# A nanobody against a head vertex assembly chaperone

The target is a head vertex assembly chaperone from an unclassified Ishigurovirus, possibly a single domain of it.

Target sequence: MNAAELVKQIDINQKEREKDLPTLSKTLYDQIVKEMLDMEVTSHMVESRDVDNFLFDVGPEVTIGRWDFIRQYLIPEFKKNGFDAKCVYESIEITVNKQLEVMFKWNTN

Starting nanobody, numbered sequentially along the chain: QVQLQESGGGLVQAGGSLRLSCAASGSVTSKSTMGWYRQAPGKQREFVAISFLDYEKLAGSVKGRFTISRDNAKNTVYLQMNSLEPEDTAVYYCNVSQRRVKYWGQGTQVTVSA

Structure prediction before any mutation:
């Protein structure tokens, strides 16, 4: 096995371990949005510890750290679904993206 | 505390089917992970399947043959095992994980004869 083949095999192995992370991100996203709906709020703070507990409870095959999961999967999941999401201290602030309303209500004339 | 009661193990011929059940009682939350692990003689315990909310995962060695399902009203997780092979012979353990605490059942024996 040459160096190029080694790097390719490492990449294949990492992708196999990571293939479920988008689904896990959607699962947690749906749970958080359900909580926001139940509380009837458009802004919510999610503690990174709660994300860590979620990842731990899924099982030992999930080895990604909380912040890598938050930044690479969870925040993008919220953003593609019409939320602003950002890290604030040890938490994620999630807010309905009000800029979409401003864009559609543009009144320059 | 969480208590687990496994059932459904037994002896079956290769190609046969079994359905395992694990009823959880006590302070079980709706956000718990429920799943199955197995341990064959002389081998380490290995992952079989988990269910958490809408997320499900099965080990590659059992994909297409096993199905996991969950009845939240009964706090019960099921493992439907089809097309069983002698290599599936093991003690099957129910697992519940919540709030970073893992609970294990006593195990149920599954034996698949050639």
């Amino acid at each position: 096995m040459n160096a190029a083949e080694l790097v390719k095999q490492i990449d294949i192995n990492q992708k196999e371990r990571e293939k479920d992370l988008p689904t896990l991100s959607k699962t947690l996203y749906d749970q958080i949005v359900k909580e926001m709906l139940d509380m009837e709020v458009t802004s919510h703070m999610v503690e990174s510890r709660d994300v860590d507990n979620f990842l731990f409870d899924v099982g030992p095959e999930v080895t990604i750290g909380r912040w890598d999961f938050i930044r690479q999967y969870l925040i993008p999941e919220f953003k593609k679904n019409g939320f602003d999401a950002k890290c604030v201290y040890e938490s994620i602030e999630i807010t309905v993206n009000k800029q979409l309303e401003v864009m559609f209500k543009w009144n320059t004339n | 505390q969480v208590q687990l009661q496994e059932s459904g193990g037994g002896l079956v011929q290769a190609g046969g089917s079994l359905r395992l059940s694990c009823a959880a009682s006590g302070s079980v939350t709706s956000k718990s992970t429920m799943g199955w692990y197995r341990q064959a003689p002389g081998k380490q315990r290995e992952f079989v399947a988990i269910s958490f909310l809408d997320y499900e995962k099965l080990a590659g060695s059992v994909k297409g043959r096993f199905t996991i399902s969950r009845d939240n009203a009964k706090n019960t997780v099921y493992l439907q095992m089809n097309s069983l092979e002698p290599e599936d012979t093991a003690v099957y353990y129910c697992n519940v994980s919540q709030r970073r605490v893992k609970y294990w059942g006593q195990g149920t024996q599954v034996t698949v004869s050639a």

All structures and binding outcomes here are computed by a model rather than measured.

## The three CDR loops

The first variant is Thr33→Val/Ile50→Leu/Tyr55→Gln, in CDR1 and CDR2. The starting design has no reliable pose, so the old contacts are unknown. The predicted verdict is reduced binding. The variant cannot be placed reliably either, leaving the loss unexplained.

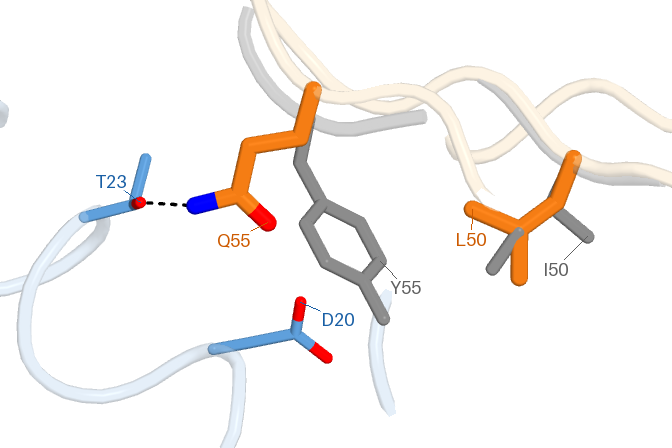
Tyr55→Gln/Ile50→Leu near target Asp20 and Thr23, the old binder overlaid on the new pose, with old side chains gray, new ones orange and target residues blue. In every panel, a dashed line is a polar contact in that particular model; the text counts only contacts that most of the models share.

Lys31→Leu/Arg99→Asn removes positive charges from CDR1 and CDR3, again at positions with unknown contacts. One would expect this variant to bind more weakly than the starting design. There is still no trustworthy pose to show why.

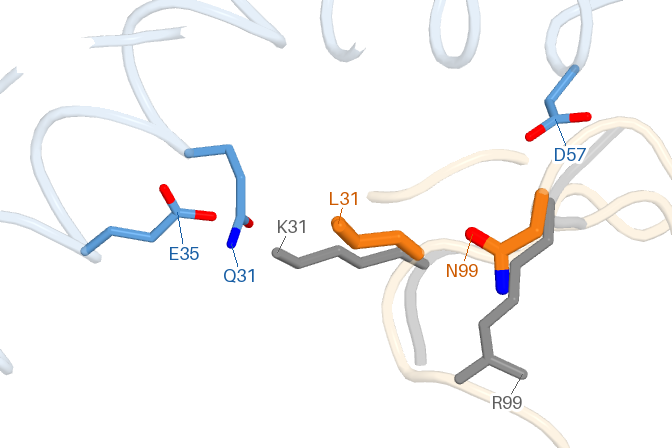
Lys31→Leu/Arg99→Asn with target Gln31, Glu35 and Asp57.

Ser30→Arg/Gln98→Arg adds positive charges to the same two loops, where the old residues have no assignable partners. Put simply, the binder is predicted to stick more tightly, and this becomes the running best. A pose now emerges: Arg30 hydrogen-bonds to the target's Gln31, despite the like charge of its Lys34 nearby, while Arg98 grazes the target's Phe54 and Asp57. Extra positive charge may suit this largely acidic surface, but neither substitution can be credited alone.

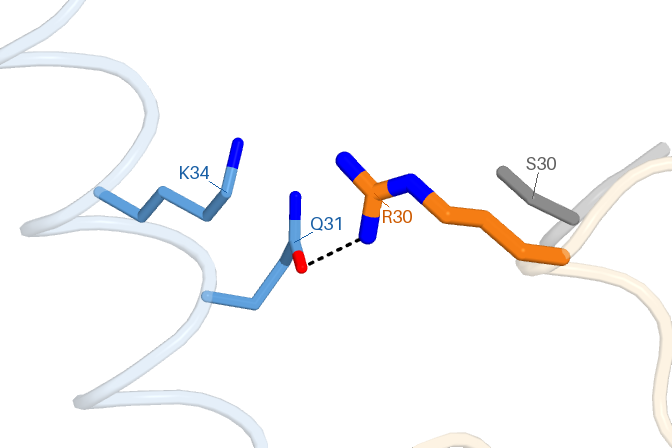
Ser30→Arg with target Gln31 and Lys34.

## CDR3 and the aromatic residues of CDR2

Arg100→Met/Lys102→Arg alters CDR3. Arg100 forms a salt bridge with the target's Asp52, rests against its Asn53 and Phe56, and makes a backbone hydrogen bond to its Asp57; Lys102 also lies on Phe56. The pair is predicted to be strongly unfavorable, and the pose becomes uncertain. Methionine may lack the polar tip this site suits, although Arg102 could share the blame.

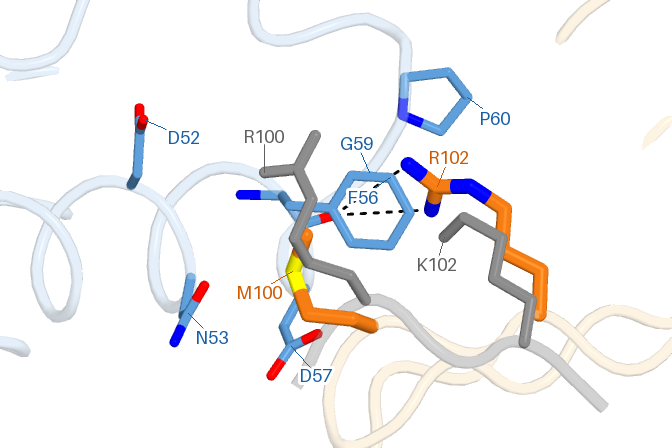
Arg100→Met/Lys102→Arg with target Asp52, Asn53, Phe56 and Asp57.

Tyr55→Val replaces a CDR2 ring that lies against the target's Asp20, Leu24, Thr27 and Val58. Modelling suggests much poorer binding, with no dependable pose. This single substitution isolates the position: valine is hydrophobic, but probably too short to span the surface that tyrosine covers.

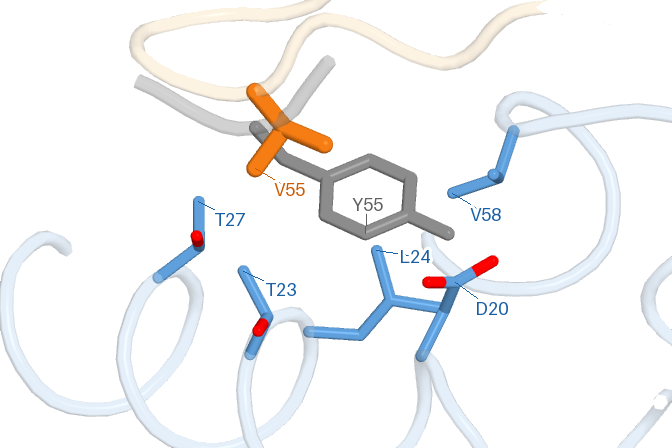
Tyr55→Val with target Asp20, Leu24, Thr27 and Val58.

Arg30→Glu/Arg99→Ser/Arg100→Tyr replaces three arginines. The first hydrogen-bonds to the target's Gln31, the other two make backbone hydrogen bonds to its Asp57, and Arg100 also pairs with its Asp52. Relative to the running best, this is predicted to be a far poorer binder. No clear pose survives, perhaps because so large a shift toward negative charge suits the acidic patch badly.

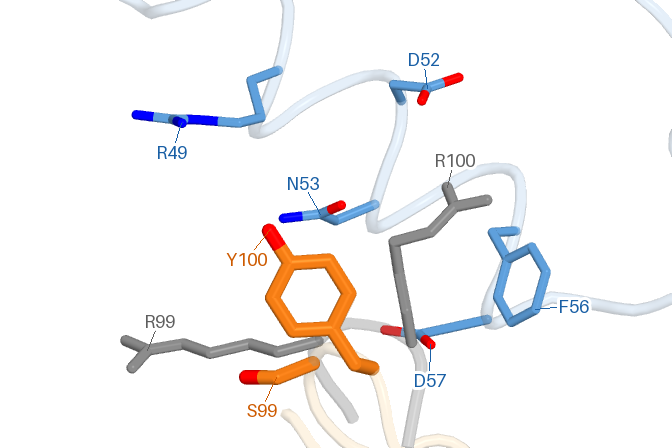
Arg100→Tyr/Arg99→Ser overlaid on the earlier pose, with target Asp52, Asn53, Phe56 and Asp57.

Phe52→Tyr/Lys102→Gln changes a ring touching the target's Leu24, Thr27, Leu28, Phe54 and Val58, and a lysine resting on its Phe56. The computed verdict is improved binding, and both substitutions are carried forward. Tyr52 keeps only the contacts with Thr27 and Phe54, while Gln102 stays on Phe56. Elsewhere, the binder's framework Phe47 meets the target's Pro60, and the binder's Lys57 approaches the like-charged target Lys19. The binder may have settled differently, but these mixed changes do not clearly explain the gain.

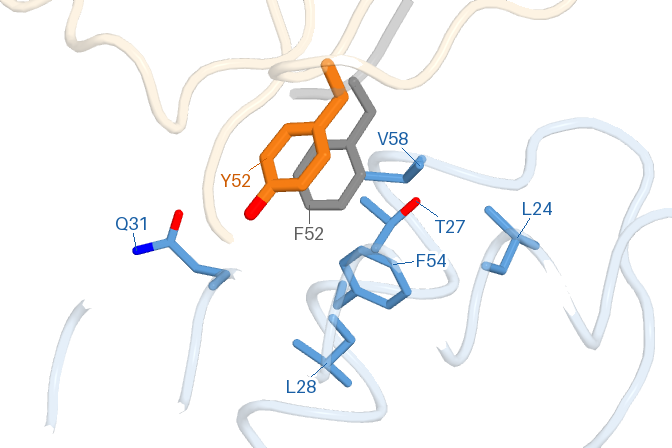
Phe52→Tyr with target Leu24, Thr27, Leu28, Phe54 and Val58.

## Around the target's Gln31 and Asp57

Lys31→Leu now appears alone. In the running best, the lysine lies against the target's Gln31 and forms a salt bridge with its Glu35. One would expect the variant to bind more tightly, and it becomes the running best. Leucine keeps the Gln31 contact and gives up the bridge. An exposed ion pair may be worth little, since water competes for both charges. The earlier loss involving this substitution came with a partner and in a different background.

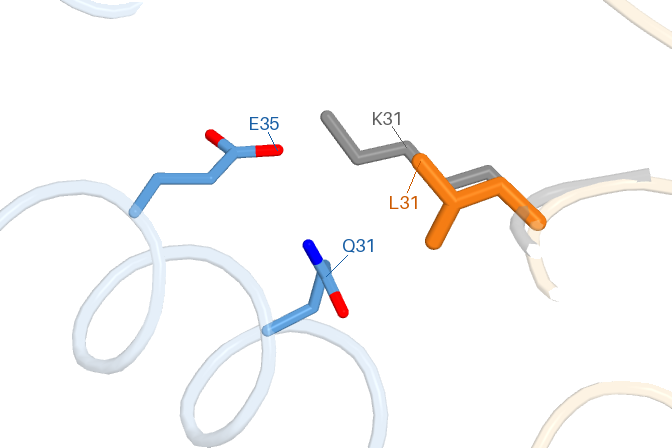
Lys31→Leu with target Gln31 and Glu35.

Next is Ile50→Ser/Lys57→Arg/Arg99→Gln. Ile50 touches the target's Val58, Lys57 forms a salt bridge with its Asp20, and Arg99 makes a backbone hydrogen bond to its Asp57. Put simply, the binder is predicted to stick less tightly. Both polar links persist, Arg57 reaches the target's Val62, and Ser50 hydrogen-bonds to the Val58 backbone. However, the binder's Tyr52 loses a contact with Val58, and its Thr33 loses a hydrogen bond to the Asp57 backbone. Thinner hydrophobic cover over Val58 is a plausible cause.

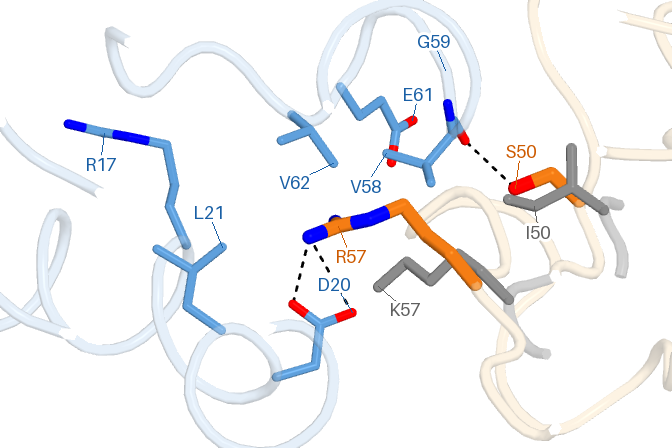
Lys57→Arg/Ile50→Ser with target Asp20, Val58 and Val62.

Thr33→Ala/Arg99→Asn/Arg100→Gln alters three residues that hydrogen-bond to the target's Asp57, all by way of backbone atoms. Arg100 also holds the salt bridge to the target's Asp52. The combination is predicted to be favorable and becomes the running best.

Ala33 still touches Asp57, without the hydrogen bond, and Asn99 and Gln100 keep their backbone bonds. Gln100 trades the salt bridge for a hydrogen bond to the target's Asn53 and stays against its Phe56. The binder's Tyr55 gains contact with the target's Val58, while Tyr52 leaves the target's Thr27. Positive charge at 99 and 100 is therefore dispensable here, and a neutral amide may fit position 100 well, though the gain belongs to the trio.

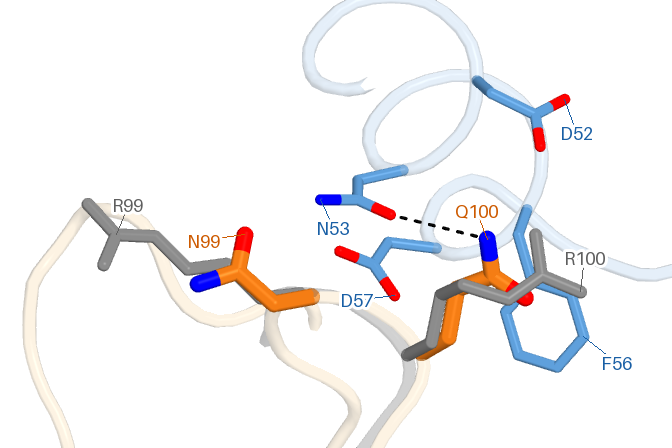
Arg100→Gln/Arg99→Asn with target Asp52, Asn53, Phe56 and Asp57.

Ser97→Thr/Arg98→Lys makes two conservative changes in CDR3. Ser97 hydrogen-bonds to the target's Asp57, which Arg98 only brushes. The calculation suggests poorer binding. Thr97 touches the target's Phe56 and Asp57 but loses the hydrogen bond, while Lys98 remains peripheral. The added methyl group may keep the hydroxyl from pointing toward its partner.

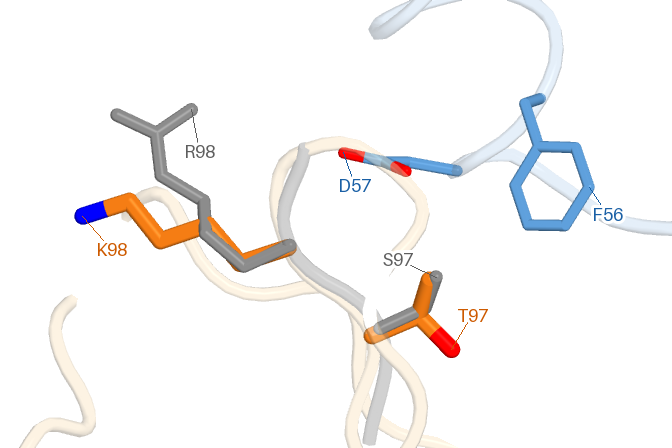
Ser97→Thr/Arg98→Lys with target Phe56 and Asp57.

Ala33→Lys/Gln100→Asp replaces an alanine touching the target's Asp57 and a glutamine bonded to its Asn53 and Asp57. Relative to the running best, the modelled result is a much poorer binder, with no settled pose. Lysine may be too bulky at 33, and aspartate at 100 would bring negative charge near the target's Asp52 and Asp57. Either could be responsible.

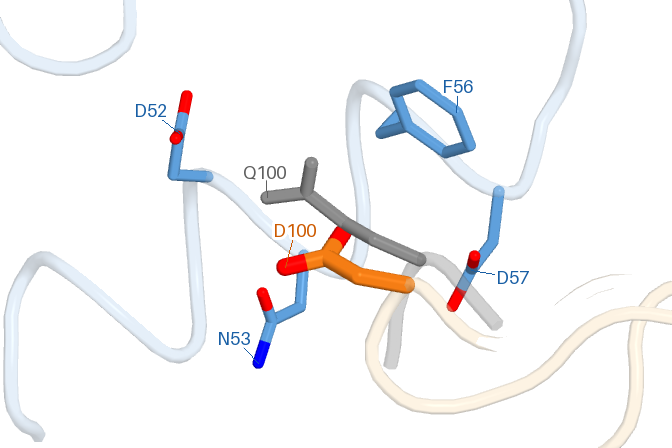
Gln100→Asp overlaid on the earlier pose, with target Asp52, Asn53, Phe56 and Asp57.

Asn99→His/Gln102→Val changes residues that make a backbone hydrogen bond to the target's Asp57 and rest on its Phe56, respectively. The predicted verdict is reduced binding. Both interactions remain, and His99 adds a contact with the target's Asn53, so the contacts do not account for the loss.

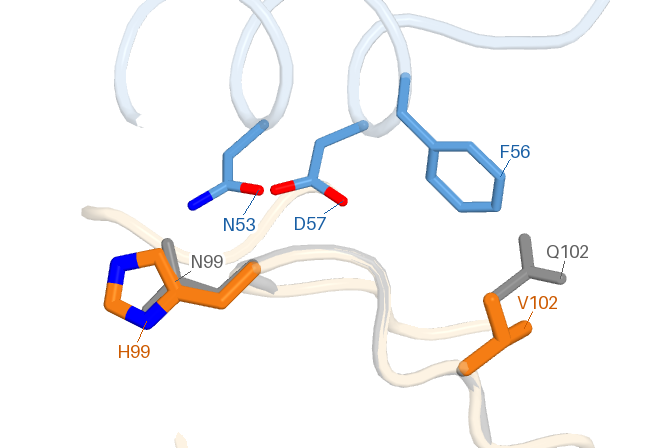
Asn99→His/Gln102→Val with target Asn53, Phe56 and Asp57.

## CDR2 and the loops on either side

In Ile50→Ser/Ala59→Gln/Asn99→Ile, the old residues respectively touch the target's Val58, skim its Glu61 and make a backbone bond to its Asp57. One would expect far weaker binding than with the running best, and the pose is no longer reliable. Ser50 has now featured in two losses, which fits a need for hydrophobic bulk there, but neither variant isolates it.

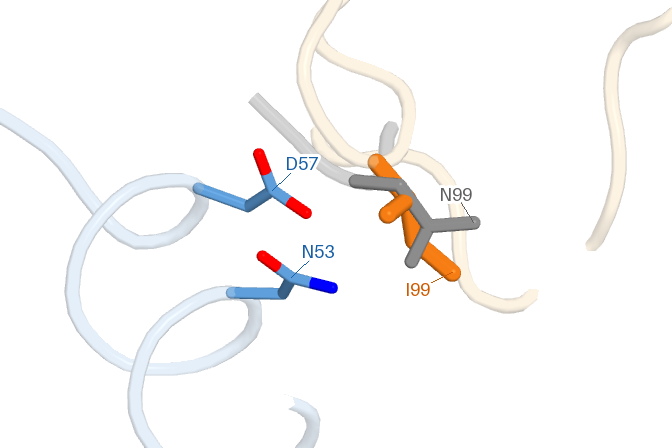
Asn99→Ile overlaid on the earlier pose, with target Asn53 and Asp57.

Arg30→Tyr/Tyr52→Asp replaces the arginine bonded to the target's Gln31 and the ring lying on its Phe54 and Val58. Put simply, the binder is predicted to stick much less tightly. It cannot be placed with confidence. A short, charged side chain is probably a poor match for that hydrophobic patch, and losing Arg30 may add to the cost.

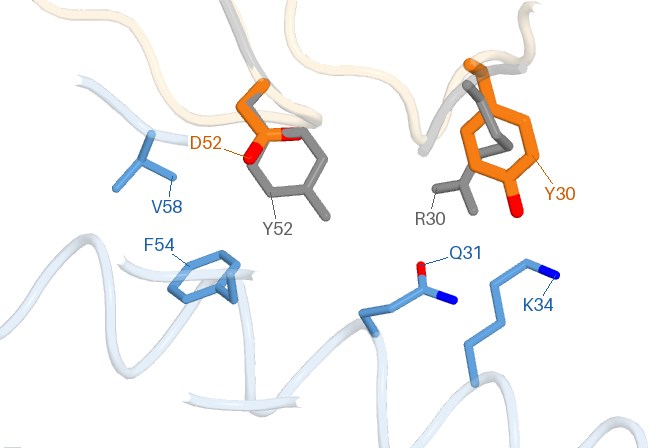
Tyr52→Asp/Arg30→Tyr overlaid on the earlier pose, with target Gln31, Lys34, Phe54 and Val58.

Leu53→Tyr enlarges a CDR2 residue that rests on the target's Thr27 and Gln31. The substitution is predicted to be unfavorable. Tyr53 keeps both contacts, and the binder's Tyr52 now touches Thr27 and hydrogen-bonds to Gln31, but Arg30 loses its own bond to Gln31. The larger ring seems to rearrange its neighbors, at a cost the new contacts do not repay.

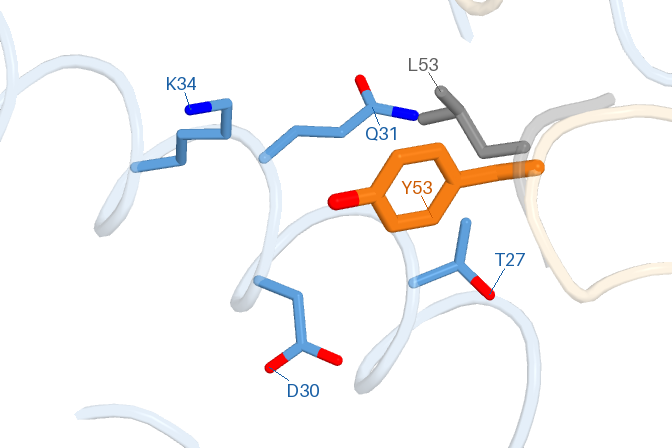
Leu53→Tyr with target Thr27, Asp30, Gln31 and Lys34.

Ser97→Asp/Gln102→Lys replaces the serine bonded to the target's Asp57 and the glutamine on its Phe56. Modelling suggests much poorer binding and gives no firm pose. Earlier designs held a pose with Lys102, so suspicion falls on Asp97, which would put one carboxylate beside another.

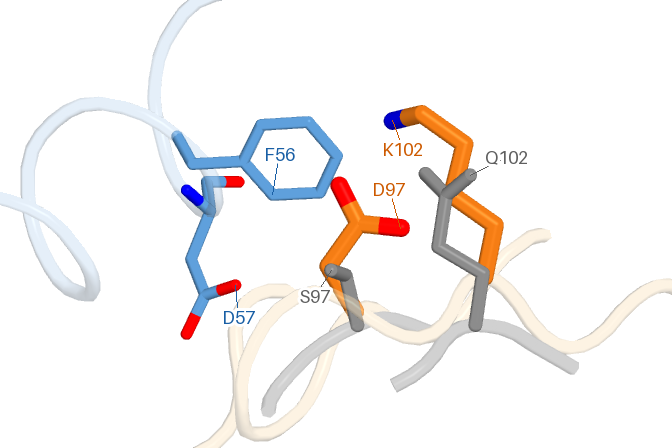
Ser97→Asp/Gln102→Lys with target Phe56 and Asp57.

Tyr55→Asn/Ser97→Lys/Asn99→Leu spans CDR2 and CDR3. Tyr55 hydrogen-bonds to the target's Asp20 and covers its Leu24 and Val58, while Ser97 and Asn99 both bond to its Asp57. Relative to the running best, this is predicted to be a far poorer binder, lacking a clear pose. Removing the Tyr55 ring could be enough, as it was with valine, and lysine may also crowd position 97.

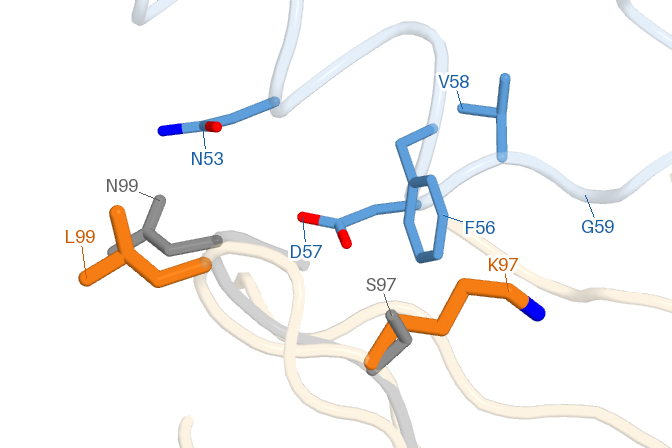
Asn99→Leu/Ser97→Lys overlaid on the earlier pose, with target Asn53, Phe56, Asp57 and Val58.

Leu31→Ala/Ser97→Asp changes the leucine against the target's Gln31 and the serine bonded to its Asp57. The computed verdict is sharply reduced binding, with an uncertain pose. Both variants containing Asp97 fare badly, consistent with repulsion from Asp57, though the smaller Ala31 may contribute here.

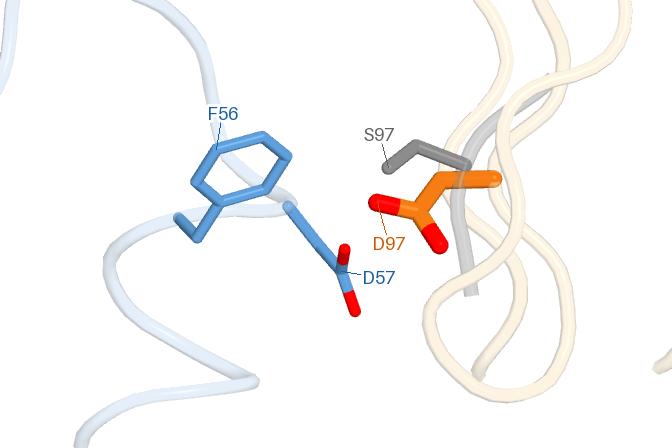
Ser97→Asp overlaid on the earlier pose, with target Phe56 and Asp57.

## The interface as a whole

The best design overall carries Ser30→Arg/Lys31→Leu/Thr33→Ala/Phe52→Tyr/Gln98→Arg/Arg99→Asn/Arg100→Gln/Lys102→Gln. It is predicted to bind far better than the starting design, with moderate confidence in the modelled interface.

Its sequence is: QVQLQESGGGLVQAGGSLRLSCAASGSVTRLSAMGWYRQAPGKQREFVAISYLDYEKLAGSVKGRFTISRDNAKNTVYLQMNSLEPEDTAVYYCNVSRNQVQYWGQGTQVTVSA

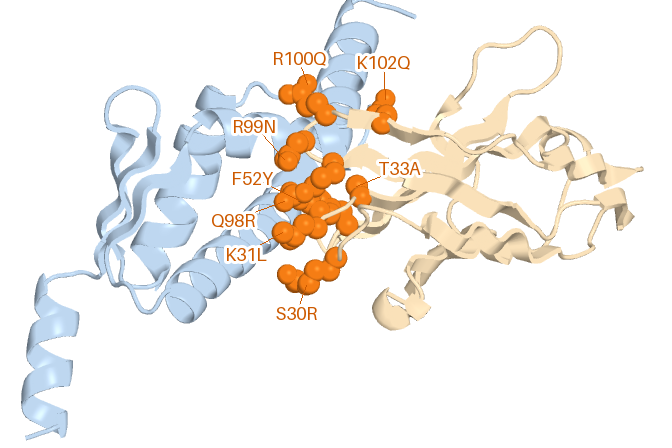
The final complex, with the target pale blue, the binder pale orange and side chains that differ from the start shown as orange spheres.

The predictions favor hydrophobic cover over the target's Leu24, Phe54 and Val58, supplied by an aromatic ring at binder position 55 and, on less direct evidence, by Tyr52 and Ile50. The binder's Lys57 pairs with the target's Asp20, and framework Tyr37 and Phe47 rest on the target's Pro60. Beside the target's Gln31, the favored arrangement is leucine at binder positions 31 and 53, with Arg30 supplying a hydrogen bond.

Around the target's Asn53, Phe56 and Asp57, the predictions favor small residues at binder positions 33 and 97, with serine's hydroxyl at 97, and neutral amides at 99, 100 and 102. Most of these preferences come from combined substitutions and are tentative. They argue against acidic side chains near the target's Asp57, small or charged replacements on the hydrophobic patch, and a bulky ring at binder position 53. Salt bridges need not be kept at all costs, since those to the target's Glu35 and Asp52 both disappear as predicted binding improves.